# Designing a minibinder for a Pichia glutaredoxin-like protein

A tyrosine, flanked by an arginine and an aspartate, marks one loop of the target, a glutaredoxin-like protein from Pichia. A 92-residue minibinder is modelled against this loop and its surroundings.

Target sequence: MFRQVLRHSTQFSNRASLNRTCTRDITTKLRFFTKPDCMLCYEANVVLENALDDVKPEMRKTIKDVEYVDISKPENRGWFDCYRYDIPVLHVERDEYKKVVFMHKFDHEELVEELGQEL

Starting binder: QNMIEIMKKIIDIVKEMIEIAQDGGDEEKYKKKLEELRKIFSENGFSNDEASNEVNAAISELDKEGFNPEKAYEAGKKILKFLDEQYEKLKQ

Computed backbone of the complex, before any changes:
């Protein structure tokens, strides 16, 4: 009835070392908007990959593989209309938190700070 | 000449410049677009000091330091912002 709590996360977590804090299971999803032949996008991806390598291991485990969205594909027409002149664009998405967006040029230290943020 | 048509032409040229920069740029093509903008500004009595100043700064940057796709991209985005603001006022 009122969705309440998700206390019950069904076990999945071998977070036994953190088992008494059963409400902190946050996963970070990354979507990187790009298109073929976008050199600035390729350079930004290098910055992102280097930033991911610099995130502390315990936080890095909470970050899924990057989902690359090719805005030039027909099925992504909405993203093309939105980001055509703004790529590279990165969405950092965590359930229950406001999405964070990086665009145009990525800064390594800002990315490491955002991606390593404990919430 | 219809100012709205002139603004649309200018905005399209700047959008092309942005894409050239995103792709890593053809410096010569990018410079030609900047000079085309400067010419349109002067021939049509176009009045947007912020956009004109940014175009002139971008040409000077190319001449002094050469083509840098990231700087070219930033310049294009600034120019587009100034033009979009003016275009929206013109439509009111």
């Amino acid at each position: 009835m009122f969705r309440q709590v998700l206390r019950h996360s069904t076990q999945f977590s071998n977070r036994a070392s953190l088992n008494r804090t059963c409400t902190r299971d946050i996963t970070t999803k990354l979507r990187f908007f790009t298109k073929p032949d976008c050199m600035l996008c390729y350079e930004a991806n290098v910055v992102l990959e280097n930033a991911l390598d610099d995130v502390k291991p315990e936080m890095r485990k909470t970050i899924k593989d990057v989902e690359y969205v090719d805005i030039s594909k027909p099925e992504n027409r909405g993203w093309f209309d939105c980001y055509r002149y703004d790529i590279p664009v990165l969405h950092v998405e965590r359930d229950e938190y406001k999405k964070v967006v990086f665009m145009h040029k990525f800064d390594h230290e800002e990315l490491v700070e955002e991606l390593g943020q404990e919430l | 000449q219809n100012m709205i048509e002139i603004m649309k032409k200018i905005i399209d040229i700047v959008k092309e410049m942005i894409e050239i920069a995103q792709d890593g740029g053809d410096e010569e093509k990018y410079k030609k677009k900047l000079e085309e903008l400067r010419k349109i500004f002067s021939e049509n009595g176009f009045s947007n000091d912020e956009a004109s100043n940014e175009v002139n700064a971008a040409i000077s940057e190319l001449d002094k330091e050469g083509f840098n796709p990231e700087k070219a991209y930033e310049a294009g985005k600034k120019i587009l912002k100034f033009l979009d603001e003016q275009y929206e006022k013109l439509k009111q």

All structures and effects on binding here are computed, not measured. Substitutions are always in the binder, and each mutant is built on and compared with the working design, the best so far.

## Mutant 1

Problem: Explain briefly how E70W/Q86E changes predicted binding.

Solution: It boosts predicted binding and becomes the working design. In binder helix 4, E70 forms a salt bridge with target K105 but sits near the like-charged target E43. W70 packs against target L40, P88, H104 and K105 and hydrogen-bonds to E43, plausibly replacing repulsion with a broad contact. Binder position 86 makes no lasting contact either way.

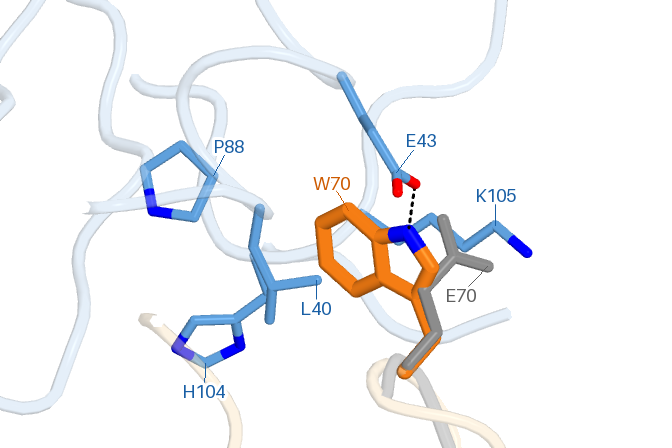
E70W is shown with target L40, E43, P88, H104 and K105, the old side chain in gray, the new in orange and the target's residues in blue. Throughout, dashed lines are the polar contacts of just the one model drawn; the text counts only contacts that most of the models share.

## Mutant 2

Problem: A colleague expects K15F/P69V/E74D to bind more poorly than the working design. Do the predictions agree?

Solution: Yes, predicted binding is far weaker. In binder helix 1, F15 rests on target Y85 as K15 does. In helix 4, V69 contacts target L40 more fully than proline, and position 74 stays uninvolved. Binder Y73 loses a hydrogen bond to the target D86 backbone, but these small changes hardly explain the drop.

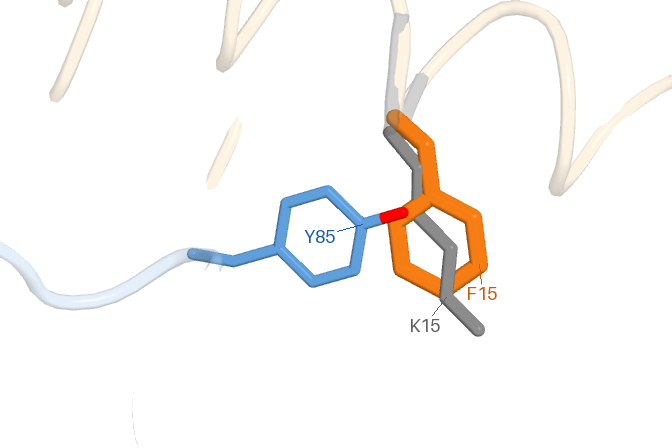
K15F is shown with target Y85.

## Mutant 3

Problem: True or false: W70R is predicted to outperform the working design.

Solution: False, it is predicted to underperform. R70 still lies against target L40 and K105 and hydrogen-bonds to the H104 backbone, but gives up the P88 and H104 packing and the E43 bond. A flexible, charged chain probably covers this patch less well than a broad ring.

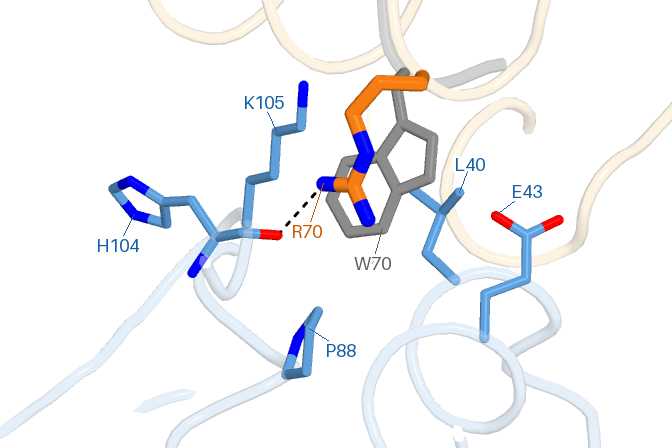
W70R is shown with target L40, E43, P88, H104 and K105.

## Mutant 4

Problem: Does predicted binding survive W70E intact?

Solution: No, it weakens in the model. Glutamate regains the salt bridge with target K105, but again sits near E43 and loses the packing against L40, P88 and H104. Because binder E86 remains, this reversal isolates the value of W70.

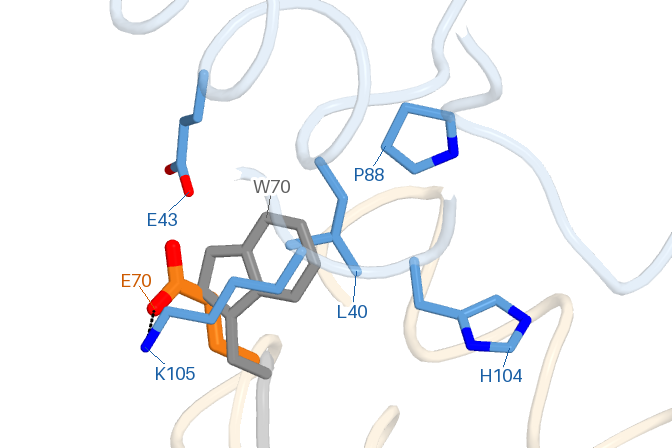
W70E is shown with target L40, E43, P88, H104 and K105.

## Mutant 5

Problem: What does Q22E/D23E/W70K do to predicted binding?

Solution: It erodes predicted binding severely, leaving no reliable model of the complex. In binder helix 1, Q22 hydrogen-bonds to the backbone of target M39, L40, R84 and I87, and D23 pairs with target K35. Glutamate cannot donate side-chain hydrogen bonds as glutamine does, and lysine lacks the ring of W70. Either could matter.

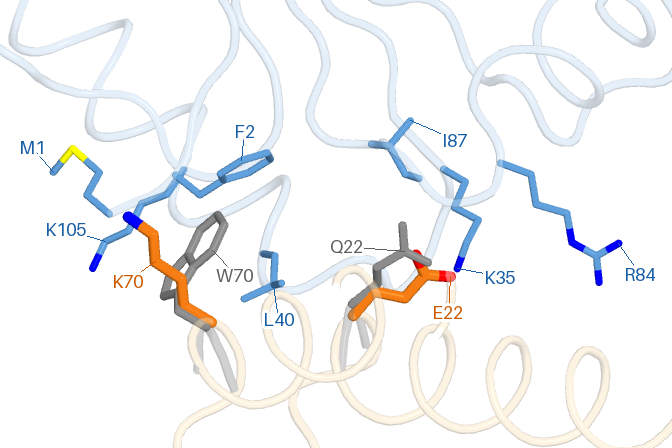
Q22E and W70K, laid onto the earlier design's pose, are shown with nearby target residues including K35, L40, R84, I87 and K105.

## Mutant 6

Problem: My colleague thinks Y73T binds more poorly than the working design. Is that the prediction?

Solution: Yes, it is predicted to be far worse and cannot be placed reliably. From binder helix 4, Y73 packs against target L40 and H104 and hydrogen-bonds to H104 and the backbone of Y85, D86 and I87. Threonine keeps a hydroxyl but is probably too short to fill this space.

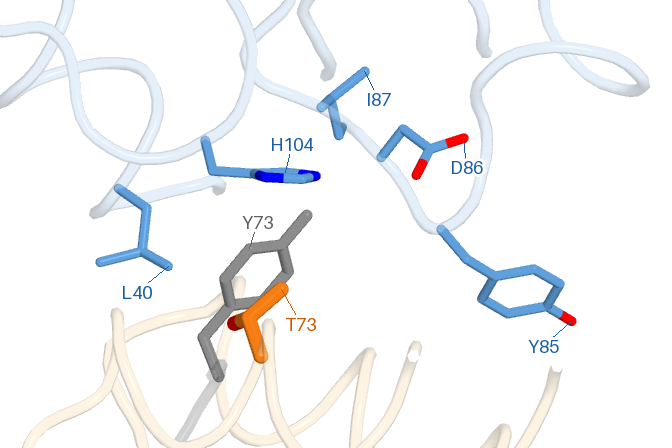
Y73T is shown with target L40, Y85, D86, I87 and H104.

## Mutant 7

Problem: True or false: K15Y/I18S would beat the working design in predicted binding.

Solution: False, it falls far behind in the model. Y15 keeps the contact with target Y85, but in the same helix S18 only grazes the ring that I18 packs against. Contacts shift elsewhere too, with binder W70 leaving target P88. Lost hydrophobic cover on Y85 is a plausible cause, though not isolated.

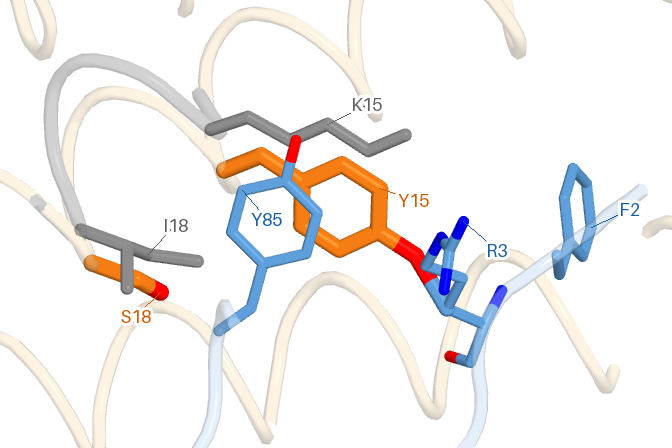
K15Y and I18S are shown with target F2, R3 and Y85.

## Mutant 8

Problem: Is binding expected to survive E19W/A21L/W70F intact?

Solution: No, predicted binding falls sharply, and no dependable arrangement emerges. In binder helix 1, W19 cannot keep the salt bridge from E19 to target R84, and L21 adds bulk where alanine skims target L40. F70 lacks tryptophan's hydrogen-bond donor. Their separate effects are unknown.

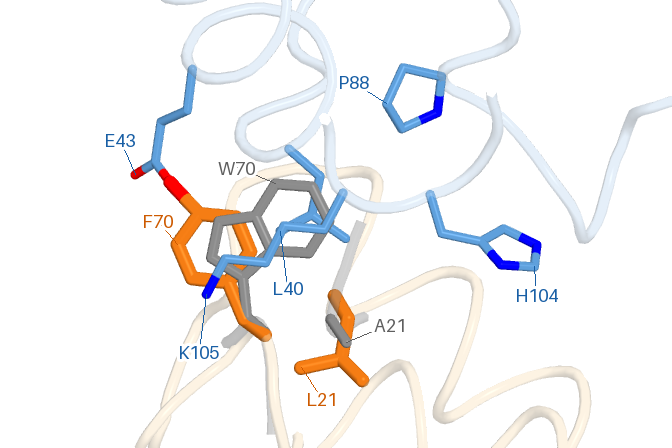
W70F and A21L are shown with target L40, E43, P88, H104 and K105.

## Mutant 9

Problem: How does A21V change predicted binding?

Solution: It erodes predicted binding. Valine, like alanine, only brushes target L40. Binder Y73 loses its hydrogen bond to target H104, while binder K77 gains contact there. The contacts give no clear cause, though a β-branched residue may suit helix 1 less well.

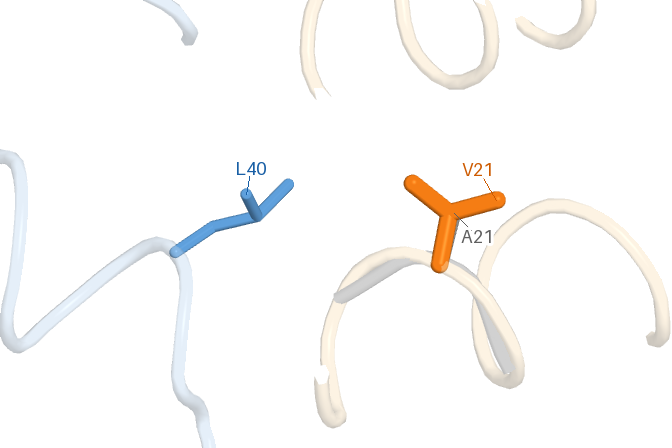
A21V is shown with target L40.

## Mutant 10

Problem: A colleague suspects G24V/E74V/K77L binds more poorly than the working design. What is predicted?

Solution: The model agrees, by a wide margin. In binder helix 4, K77 forms a salt bridge with target D86 and a hydrogen bond to the Y85 backbone. L77 trades both for packing against target H104, probably a poor exchange. V24, in a binder loop, grazes target M39 as glycine does, and position 74 remains uninvolved.

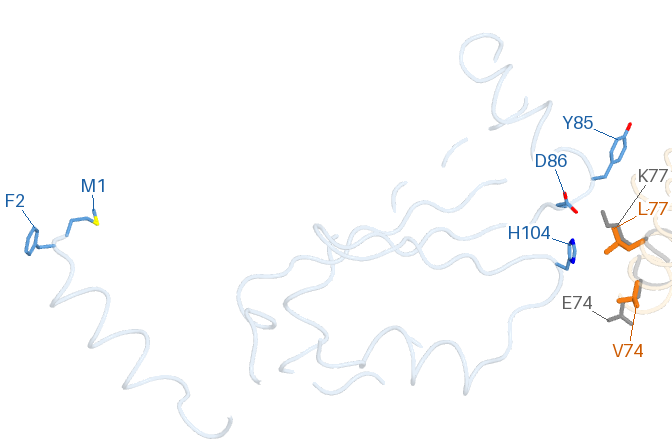
K77L and E74V are shown with nearby target residues including Y85, D86 and H104.

## Mutant 11

Problem: True or false: K15R/Q22N is expected to outperform the working design.

Solution: False, it is predicted to do far worse. R15 still rests on target Y85. N22 keeps the backbone bonds to target M39, L40 and I87 and touches C38, but loses the bond to the R84 backbone. The shorter amide may lack reach, although R15 could also contribute.

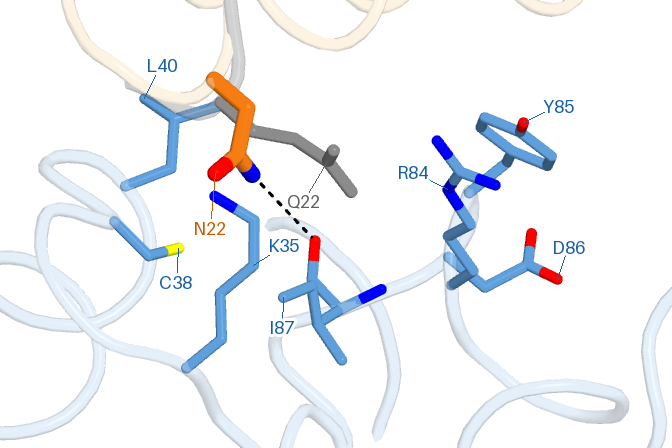
Q22N is shown with target K35, C38, L40, R84, Y85, D86 and I87.

## Mutant 12

Problem: Does I18V/A21L leave predicted binding intact?

Solution: No, it weakens greatly, and the model finds no convincing fit. V18 offers target Y85 less surface than isoleucine, while L21 may crowd helix 1 near target L40. Neither substitution is tested alone.

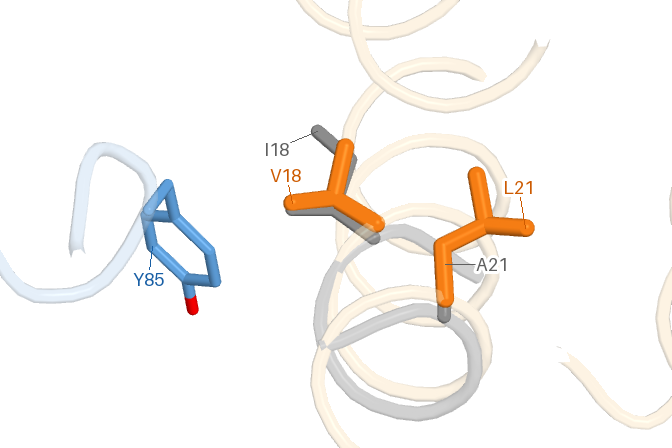
I18V and A21L are shown with target Y85.

## Mutant 13

Problem: Explain how Q22Y/K77L affects predicted binding.

Solution: It erodes predicted binding heavily. Y22 packs against target K35, C38, L40, R84, Y85 and I87 but loses the hydrogen bond to the I87 backbone. L77 again gives up the bonds to target D86 and Y85. The added packing apparently cannot offset the lost polar contacts.

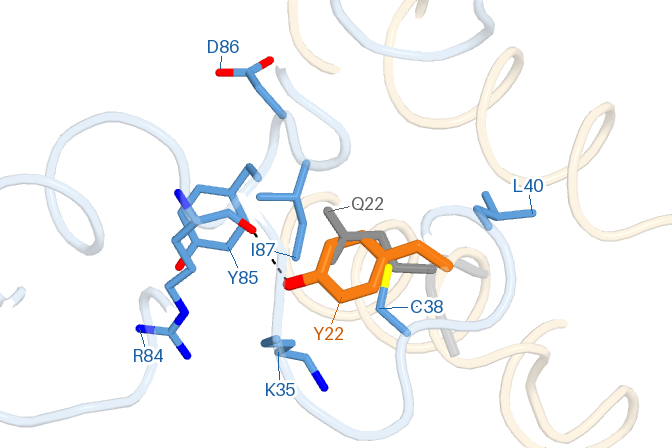
Q22Y is shown with target K35, C38, L40, R84, Y85, D86 and I87.

## Mutant 14

Problem: Is my colleague's view that I18W/Y73K binds more poorly than the working design borne out computationally?

Solution: Yes, predicted binding is far poorer, with no trustworthy placement. K73 removes the ring that lies against target L40 and H104, as threonine does, and W18 may be too large beside target Y85. Either could be responsible.

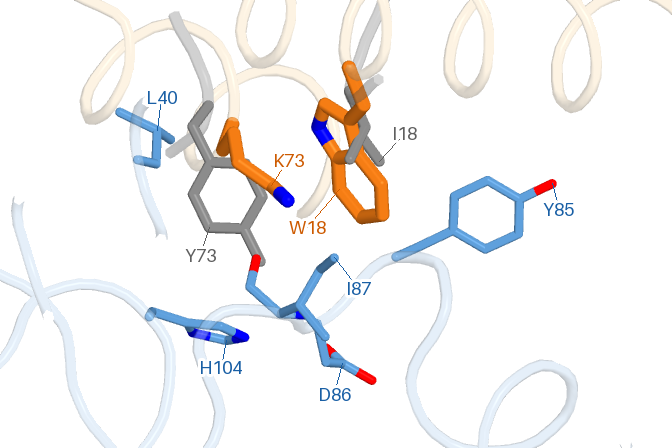
Y73K and I18W, laid onto the earlier design's pose, are shown with target L40, Y85, D86, I87 and H104.

## Mutant 15

Problem: True or false: G25H would outperform the working design in predicted binding.

Solution: True, it is predicted to bind better and becomes the working design. G25, in the binder loop after helix 1, makes no lasting contact, whereas H25 packs against target M39. Binder D23 gains a backbone bond to M39 and binder Q22 now touches target Y85, although binder Y73 loses its bond to the target D86 backbone. Histidine seems to extend the interface at its edge.

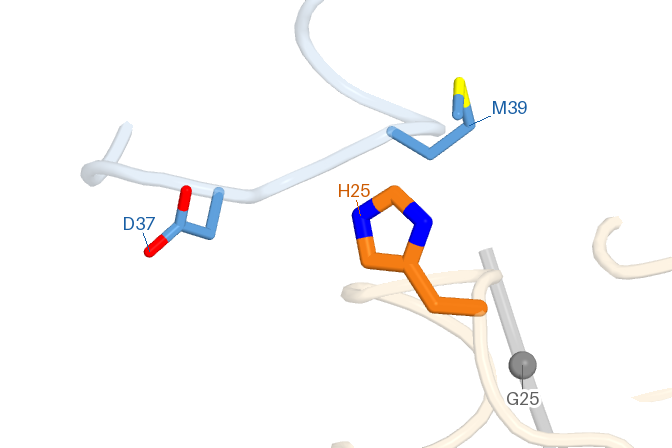
G25H is shown with target D37 and M39.

## Mutant 16

Problem: Does predicted binding survive D23S/Y73F/G76S intact?

Solution: Yes, predicted binding improves, and all three substitutions are kept. S23 gives up the salt bridge with target K35 but hydrogen-bonds to the side chain and backbone of target D37, a neighbour that probably suits serine better than another acid. Binder E19 takes over K35, and binder H25 also bonds to D37. F73 loses tyrosine's hydrogen bonds yet packs against target L40, D86 and H104, suggesting that the ring matters more than the hydroxyl. S76, in helix 4, makes no lasting contact, like the glycine it replaces. No one substitution can take the credit.

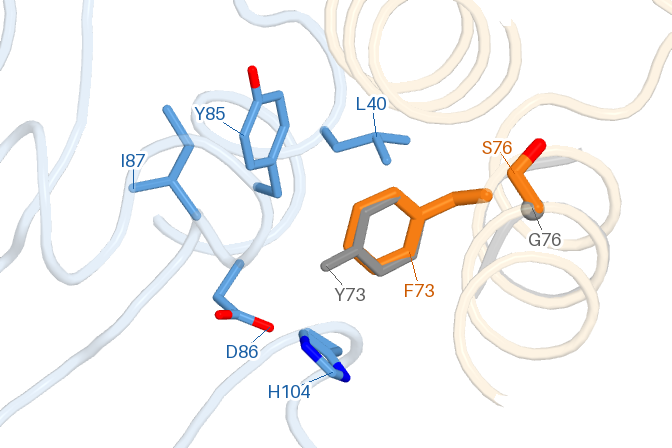
Y73F and G76S are shown with target L40, Y85, D86, I87 and H104.

## What this target wants

The best design is mutant 16, carrying D23S/G25H/E70W/Y73F/G76S/Q86E. It is modelled with a confident interface and predicted to bind far better than the start.

Final binder: QNMIEIMKKIIDIVKEMIEIAQSGHDEEKYKKKLEELRKIFSENGFSNDEASNEVNAAISELDKEGFNPWKAFEASKKILKFLDEEYEKLKQ

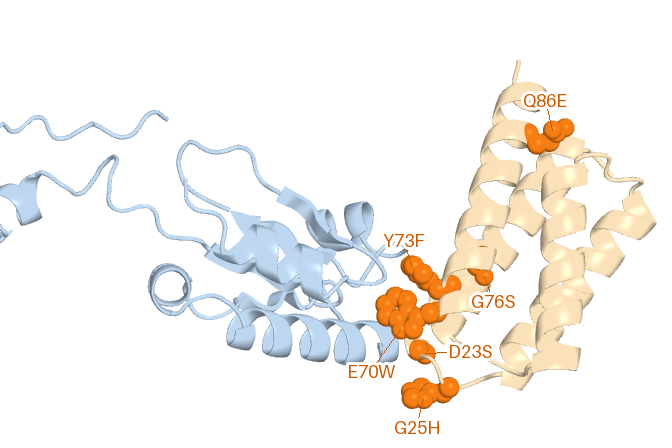
The final complex is shown with the target in pale blue, the binder in pale orange and side chains that differ from the start as orange spheres.

On binder helix 4, the predictions favor tryptophan at 70, covering target L40, P88, H104 and K105, and an aromatic ring at 73 against L40 and H104. The best design also keeps lysine at 77, paired with target D86.

On helix 1, they favor keeping K15, I18 and E19 around target Y85, with E19 also pairing with target K35 and R84, and Q22 bonding to the target backbone. Binder S23 and the loop residue H25 offer hydrogen bonds to target D37.

The predictions argue against glutamate or arginine at binder position 70, threonine at 73 and valine at 21. Replacing K15, I18, E19, Q22 or K77 also looks unfavorable, though those substitutions appear only in combinations.